# Fitting a minibinder to a Bradyrhizobium chromosome partitioning protein

The target is a chromosome partitioning protein from Bradyrhizobium: MRSVISVVQRKGGAGKTTIAISLAGDLYRRGMLVDVIDADPQRSAAEWAAPGRLPFRVSEVPLQYGQAGNWANLIRSAPGSITIIDTPPHEYAVGAAVAVADVVVLPCTPSGLDLSATEETISAIAFARSKRDADVPTFLVPNRVDPRTLEGQQIVDALSDLGEIVCNPIASRLAYVRAFSAGILPKGQAISIELAGLSEPVLEVIAS

The starting design is a 69-residue minibinder: HIDPDKLNLEEKKKVLFSFMWDIITYVVDNAGEDNEELEELIARIFMTIESGDIEKMKAMIREVLALQQ

Predicted complex (target, then binder):
């Protein structure tokens, strides 16, 4: 049985592409058959994949207005057992991303965090979810966290009041920037531990 | 009951996004069917939201409400 994971953000800058590629990499390392769909017209995931150094396929399947049905059919025919979608960061895309998903991942950064905008995105996800016969779990991922800052220290508590599962924080690290530039997966024991805090809960809901 | 004349700008946008997402969910769940008219409606709703035109938003809300009867 195939599973679709949509990585969603309402506005740019939350690290959506980094989370999509890093989650795919950690699931691949765990032995899963994974592919990534770049649905974002900015093509950041495709750019990361361009050197040919990622161990999984990244396919460009942009979401075009008036083409949601055709887009969904392309997503559903993807070759992986787990397909991760890097979605465009705007409200039209939220609905389509949730409509195809078995799991939704929502990255949130402490800098520039707008709790009202985050609540609106969660409400949009919940509304789209209520139209599905199946449950679609949502994971809030604190991303680019610097624990030396007040915002970094407070983000988990701030998100915990919003009624969705909050994953362990993923720290701000130059290794992610360097991985993007080199077209490789981010490496490091600390990164592996942090990504497990996302990959493990995701695998648990997929396996159930 | 939704009255478009009583909604402020942000409320109109939220209502239109909610309509758009509901139709998208239907189209995705029924992707094997002929959904061309619904897909055009999705596109029209989104363009109306992006226009920022309050009168177009009111008219669109009324149009979709009429279709839900």

The site is mostly helical. The target's small Gly95, Ala96 and Ala99 lie alongside the larger Tyr92, Phe127 and Lys131, while Tyr65 through Gly69 run from a loop into a helix. The binder lays its first helix across the helical surface and its second against the loop and the target's Tyr92.

All structures and binding effects here come from a model, and none is an experimental measurement. Each design mutates the incumbent, the best binder so far, and is compared with it.

## The rim of the interface

F17L changes a first-helix phenylalanine that rests against the target's Glu91. Predicted affinity rises, and this design becomes the incumbent. Leu17 keeps the contact, while the binder's Met20 and Val28 now reach the target's Glu91 and Ala68, respectively. The smaller side chain may let the helix settle closer.

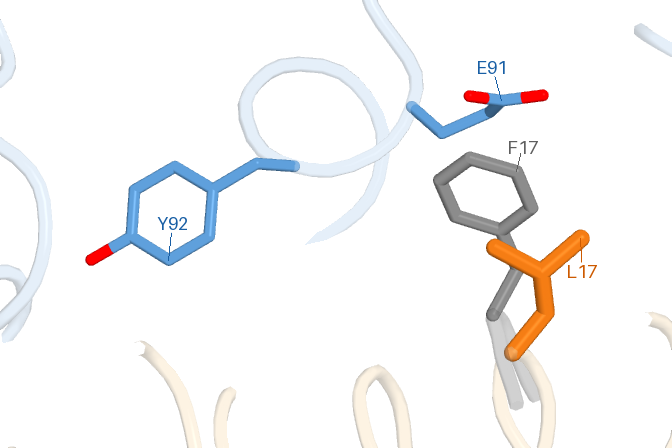
F17L beside target Glu91 and Tyr92, with the old side chain gray, the new one orange and target residues blue. In every panel, a dashed line is a polar contact in that particular model; some don't hold up in repeat predictions, and the text doesn't count them.

Farther along that helix, V27L enlarges a valine that just grazes the target's Ala68 and Gly69. Predicted binding is sharply reduced, so Val27 stays. The model cannot place the variant with confidence; perhaps there is no room for a longer side chain.

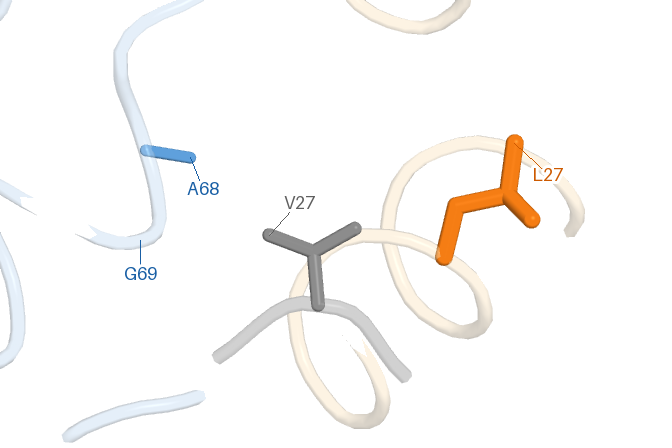
V27L laid onto the incumbent's pose, near target Ala68 and Gly69.

F46Y adds a hydroxyl to a second-helix ring lying against the target's Tyr65 and Tyr92. Predicted binding is essentially unchanged, and Phe46 is kept. Tyrosine has the same partners, suggesting that the ring does the work.

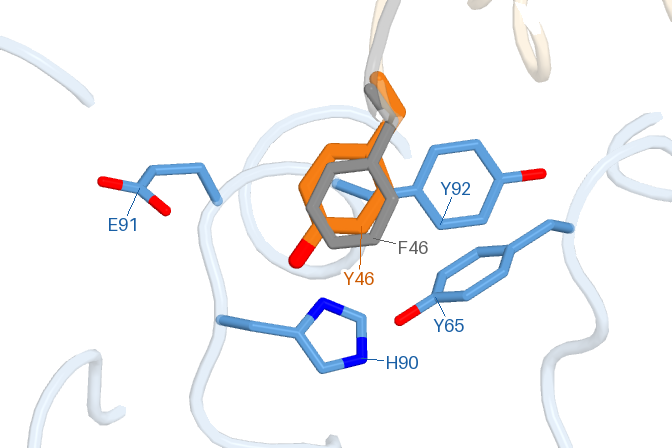
F46Y with target Tyr65, His90, Glu91 and Tyr92.

In the loop between these binder helices, G32P replaces a glycine that brushes the target's Asn73. The design is far less likely to bind, by the model, and is dropped. No reliable pose emerges. Proline restricts the backbone and may prevent a turn that glycine allows.

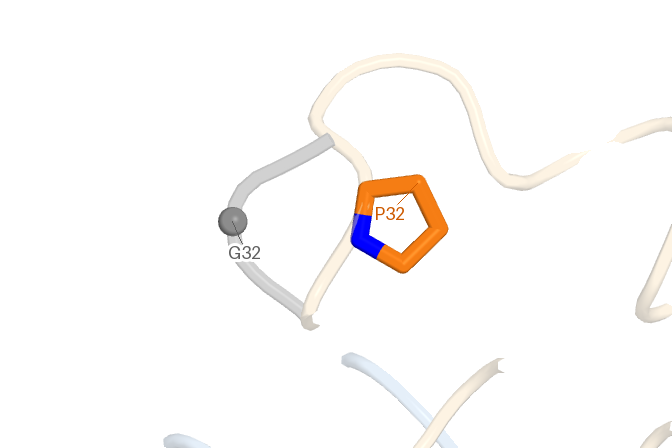
G32P laid onto the incumbent's pose, with no target residue close enough to draw.

## The face of the first helix

V28E puts a charge where valine meets the target's Ala68, Ala72, Ala99 and Val100 and makes a backbone hydrogen bond to its Arg76. Predicted affinity falls steeply, leaving Val28 in place. The pose is uncertain, but burying a carboxylate among nonpolar side chains is probably costly.

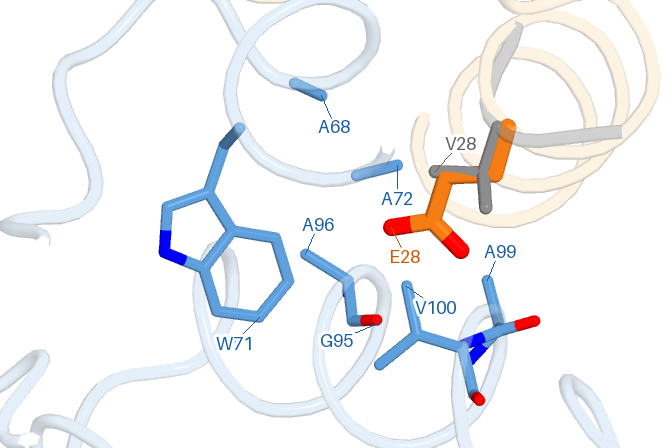
V28E overlaid on the incumbent's pose, among target residues including Ala72, Ala99 and Val100.

M20H and I24Y arrive together. The binder's Met20 touches the target's Glu91 and Tyr92, and Ile24 sits on the target's Tyr92 and Ala96. Predicted binding is greatly reduced, and neither is kept. The model finds no convincing arrangement. Histidine's polarity, tyrosine's bulk or both could be responsible.

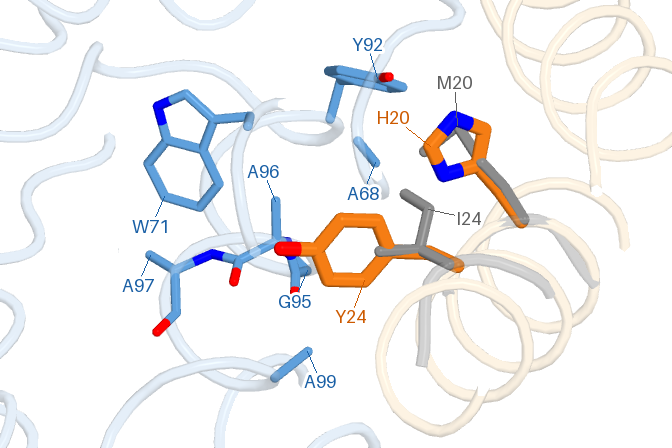
M20H and I24Y laid onto the incumbent's pose, near target Tyr92, Gly95 and Ala96.

I24L, on its own, moves the branch point of the side chain facing the target's Tyr92 and Ala96. The model rates this design much less likely to bind, so Ile24 remains. There is no dependable pose to inspect. Since both residues are hydrophobic and equal in size, shape seems to matter here.

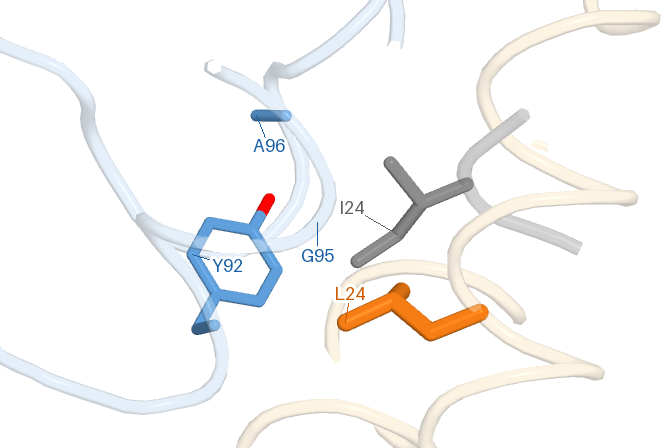
I24L overlaid on the incumbent's pose, with target Tyr92, Gly95 and Ala96.

W21F shrinks a ring system that contacts the target's Glu91, Gly95, Ala124 and Phe127 and hydrogen-bonds to the Glu91 backbone. Predicted affinity rises substantially, making this the incumbent. Phe21 gives up the target's Glu91 but adds its Ala128 and Lys131. Among other shifts, the binder's Leu17 reaches the target's Phe127, and Ser18 of the binder hydrogen-bonds to that same Lys131. A better nonpolar fit appears to outweigh the lost bond.

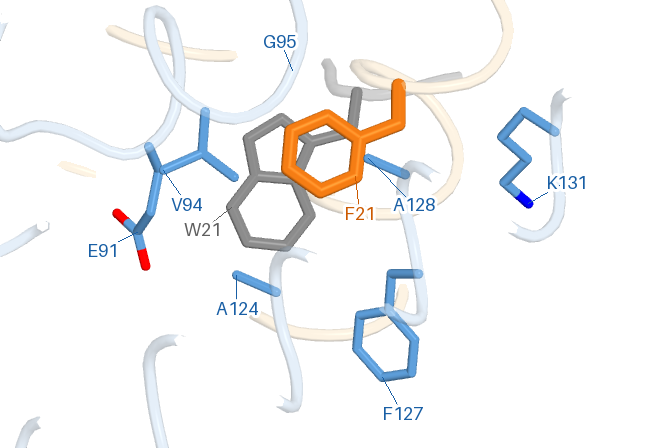
W21F among target Glu91, Gly95, Ala124, Phe127, Ala128 and Lys131.

F21N swaps that phenyl ring, which spans the target's Gly95 and the helix bearing Phe127, for a small amide. Predicted binding is strongly reduced, and Phe21 stays. Asn21 only skims the target's Gly95 and Phe127, and the binder's Leu17 loses its contact with the latter. Asparagine is probably too short and polar for this space.

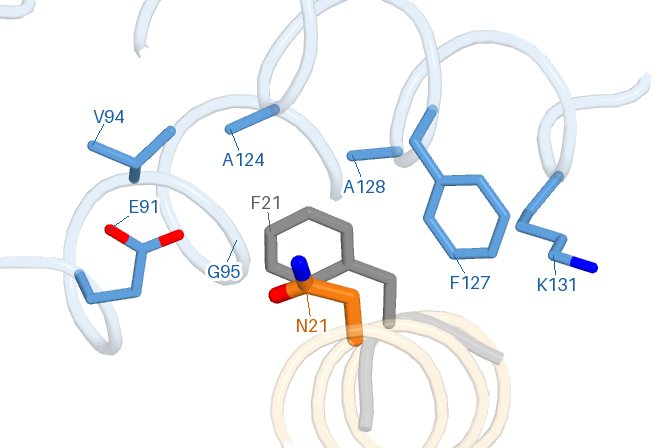
F21N with target residues including Gly95 and Phe127.

## Around the target's Phe127 and Tyr65

S18G removes the serine that hydrogen-bonds to the target's Lys131, while M47F replaces a second-helix methionine that hardly reaches the target's Tyr65. Predicted binding is improved, and both join the incumbent. Gly18 makes only marginal contact, whereas Phe47 rests against Tyr65. The aromatic contact is a plausible explanation, but the paired change cannot establish which mutation helps.

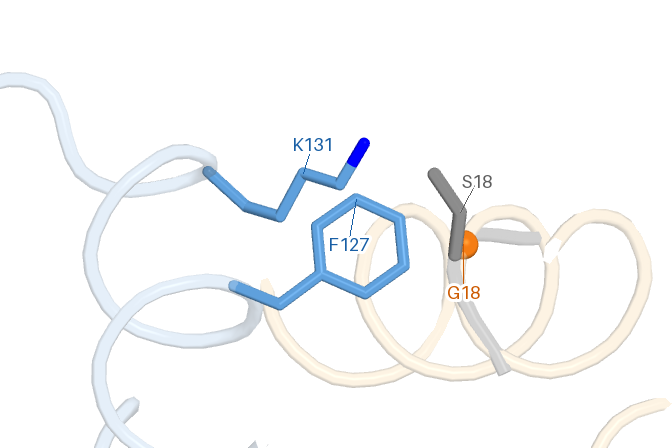
S18G beside target Phe127 and Lys131.

A43K lengthens a second-helix alanine at the fringe of the target's Tyr65, Gly66 and Tyr92. Predicted affinity holds about level, so Ala43 is retained. Lysine lies against Tyr65, possibly leaving its charged tip in water.

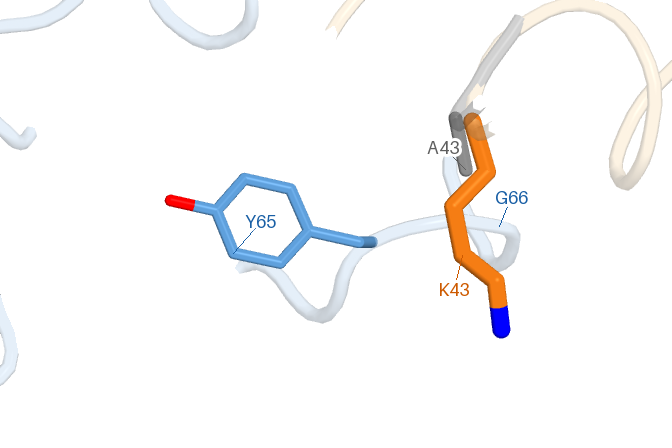
A43K near target Tyr65 and Gly66.

G18Y and V28Y add two rings to the first helix. Gly18 sits lightly by the target's Phe127 and Lys131, and Val28 nestles against the target's Ala72, Ala99 and Val100. By the model, binding becomes far less likely, and the pair is discarded. With no trustworthy pose, crowding at either position is only a guess.

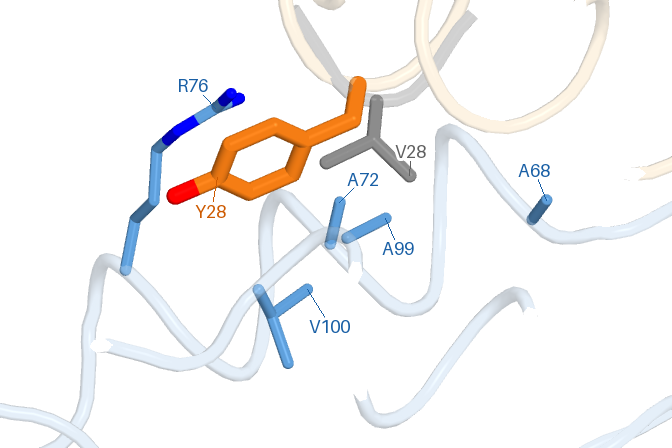
V28Y with target Ala68, Ala72, Arg76, Ala99 and Val100.

## The target's loop backbone and neighbouring helices

E39D shortens a second-helix glutamate that lies along the target's Gly66 to Ala68 and hydrogen-bonds to the backbone of Gln67, Ala68 and Gly69. Predicted binding is about the same, and Glu39 stays. Asp39 preserves those bonds. Either carboxylate seems to suit the start of this target helix, where backbone NH groups typically need partners.

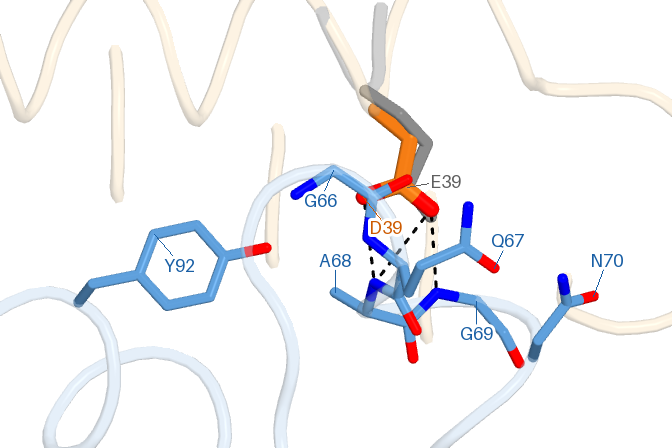
E39D beside target Gly66 through Asn70 and Tyr92.

G18M with E39Y adds a side chain near the target's Phe127 and Lys131 and replaces that backbone-binding carboxylate. Predicted affinity falls a long way, and the incumbent stands. The model settles on no clear placement. Losing the acid could explain this, though Met18 may contribute.

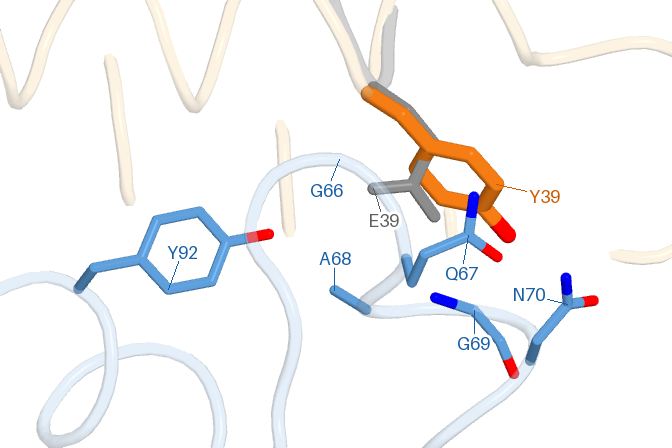
E39Y laid onto the incumbent's pose, near target Gly66 through Asn70 and Tyr92.

F21M and D22E alter first-helix neighbours. Phe21 contacts the target's Gly95, Phe127, Ala128 and Lys131, and Asp22 forms a salt bridge with that lysine. Predicted binding is much reduced, so both are set aside. Met21 retains only Gly95 and Phe127 as partners, and Glu22 touches the lysine without the bridge. The binder's Lys13 also approaches the target's like-charged Arg10. Poorer packing and poorer charge pairing may both matter.

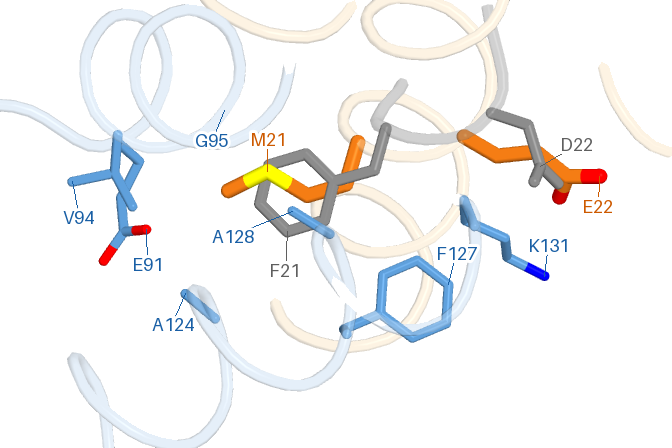
F21M and D22E with target residues including Gly95, Phe127, Ala128 and Lys131.

V28I adds one carbon against the target's Ala72, Ala99 and Val100. The design is about as likely to bind, by the model, and Val28 is kept. Ile28 additionally reaches the target's Ala68 and Ala96, so the patch apparently accepts a little more nonpolar bulk without rewarding it.

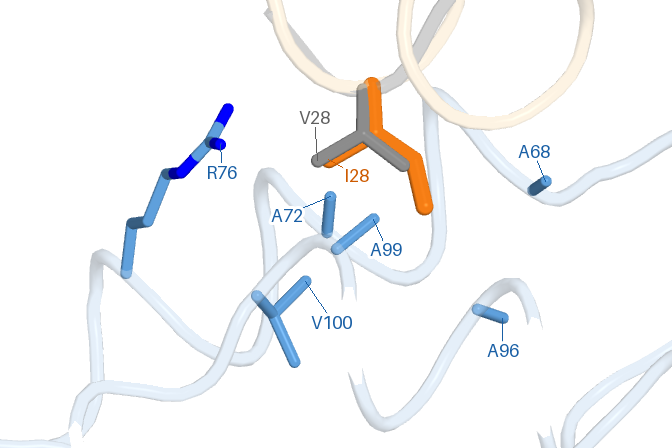
V28I among target Ala68, Ala72, Arg76, Ala96, Ala99 and Val100.

D22I and F46A replace the acid paired with the target's Lys131 and the ring touching its Tyr65, His90 and Tyr92. A large fall in predicted affinity follows, and neither is carried forward. Ile22 touches the target's Phe127 and Lys131 but cannot form a salt bridge, while Ala46 reaches only the target's Tyr92. Either loss could account for the result.

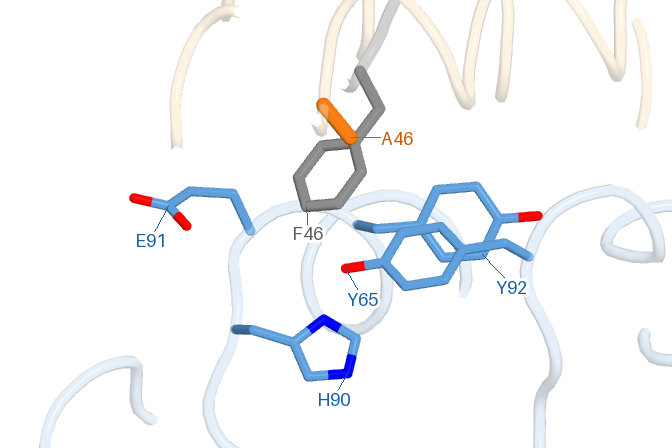
F46A with target Tyr65, His90, Glu91 and Tyr92.

E39T puts a short, neutral side chain in place of the glutamate bonded to the target's Gln67 to Gly69 backbone. Predicted binding is heavily reduced, so Glu39 remains. Thr39 touches the target's Gly69 and Asn70 without those hydrogen bonds. Together with E39D, this suggests that the carboxylate matters more than its exact reach.

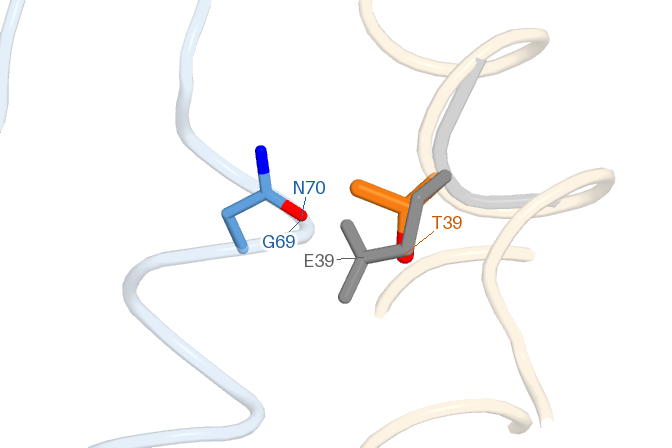
E39T near target Gly69 and Asn70, with the incumbent laid onto the variant's pose.

## The whole interface

The best design carries F17L, S18G, W21F and M47F: HIDPDKLNLEEKKKVLLGFMFDIITYVVDNAGEDNEELEELIARIFFTIESGDIEKMKAMIREVLALQQ

Its predicted binding is greatly improved over the start, and the model is confident in its interface.

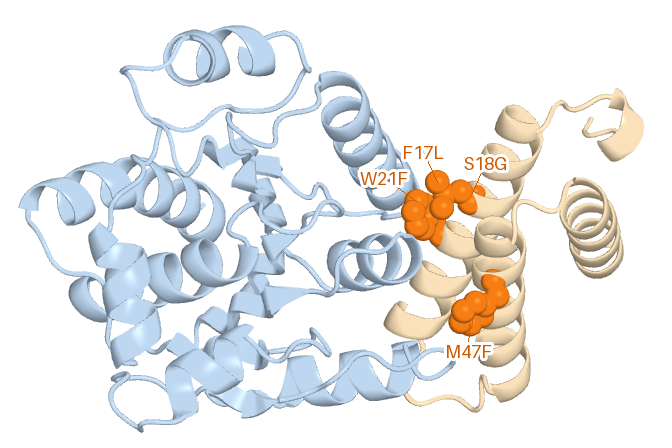
The final complex, with the target pale blue, the binder pale orange and side chains that differ from the start as orange spheres.

The predictions favor a closely fitted nonpolar face on the binder's first helix: leucine at 17, phenylalanine at 21, isoleucine at 24, and valine or isoleucine at 28. On the second helix they favor an acid at 39 for the target's exposed backbone, and accept phenylalanine or tyrosine at 46. The binder's Met20, its salt-bridging Asp22, and Gly18 with Phe47 also look worth keeping, though the evidence comes only from paired mutations.

By the same predictions, a binder should avoid a small polar residue at 21, leucine at 24 or 27, a negative charge at 28, proline at 32 and loss of the carboxylate at 39.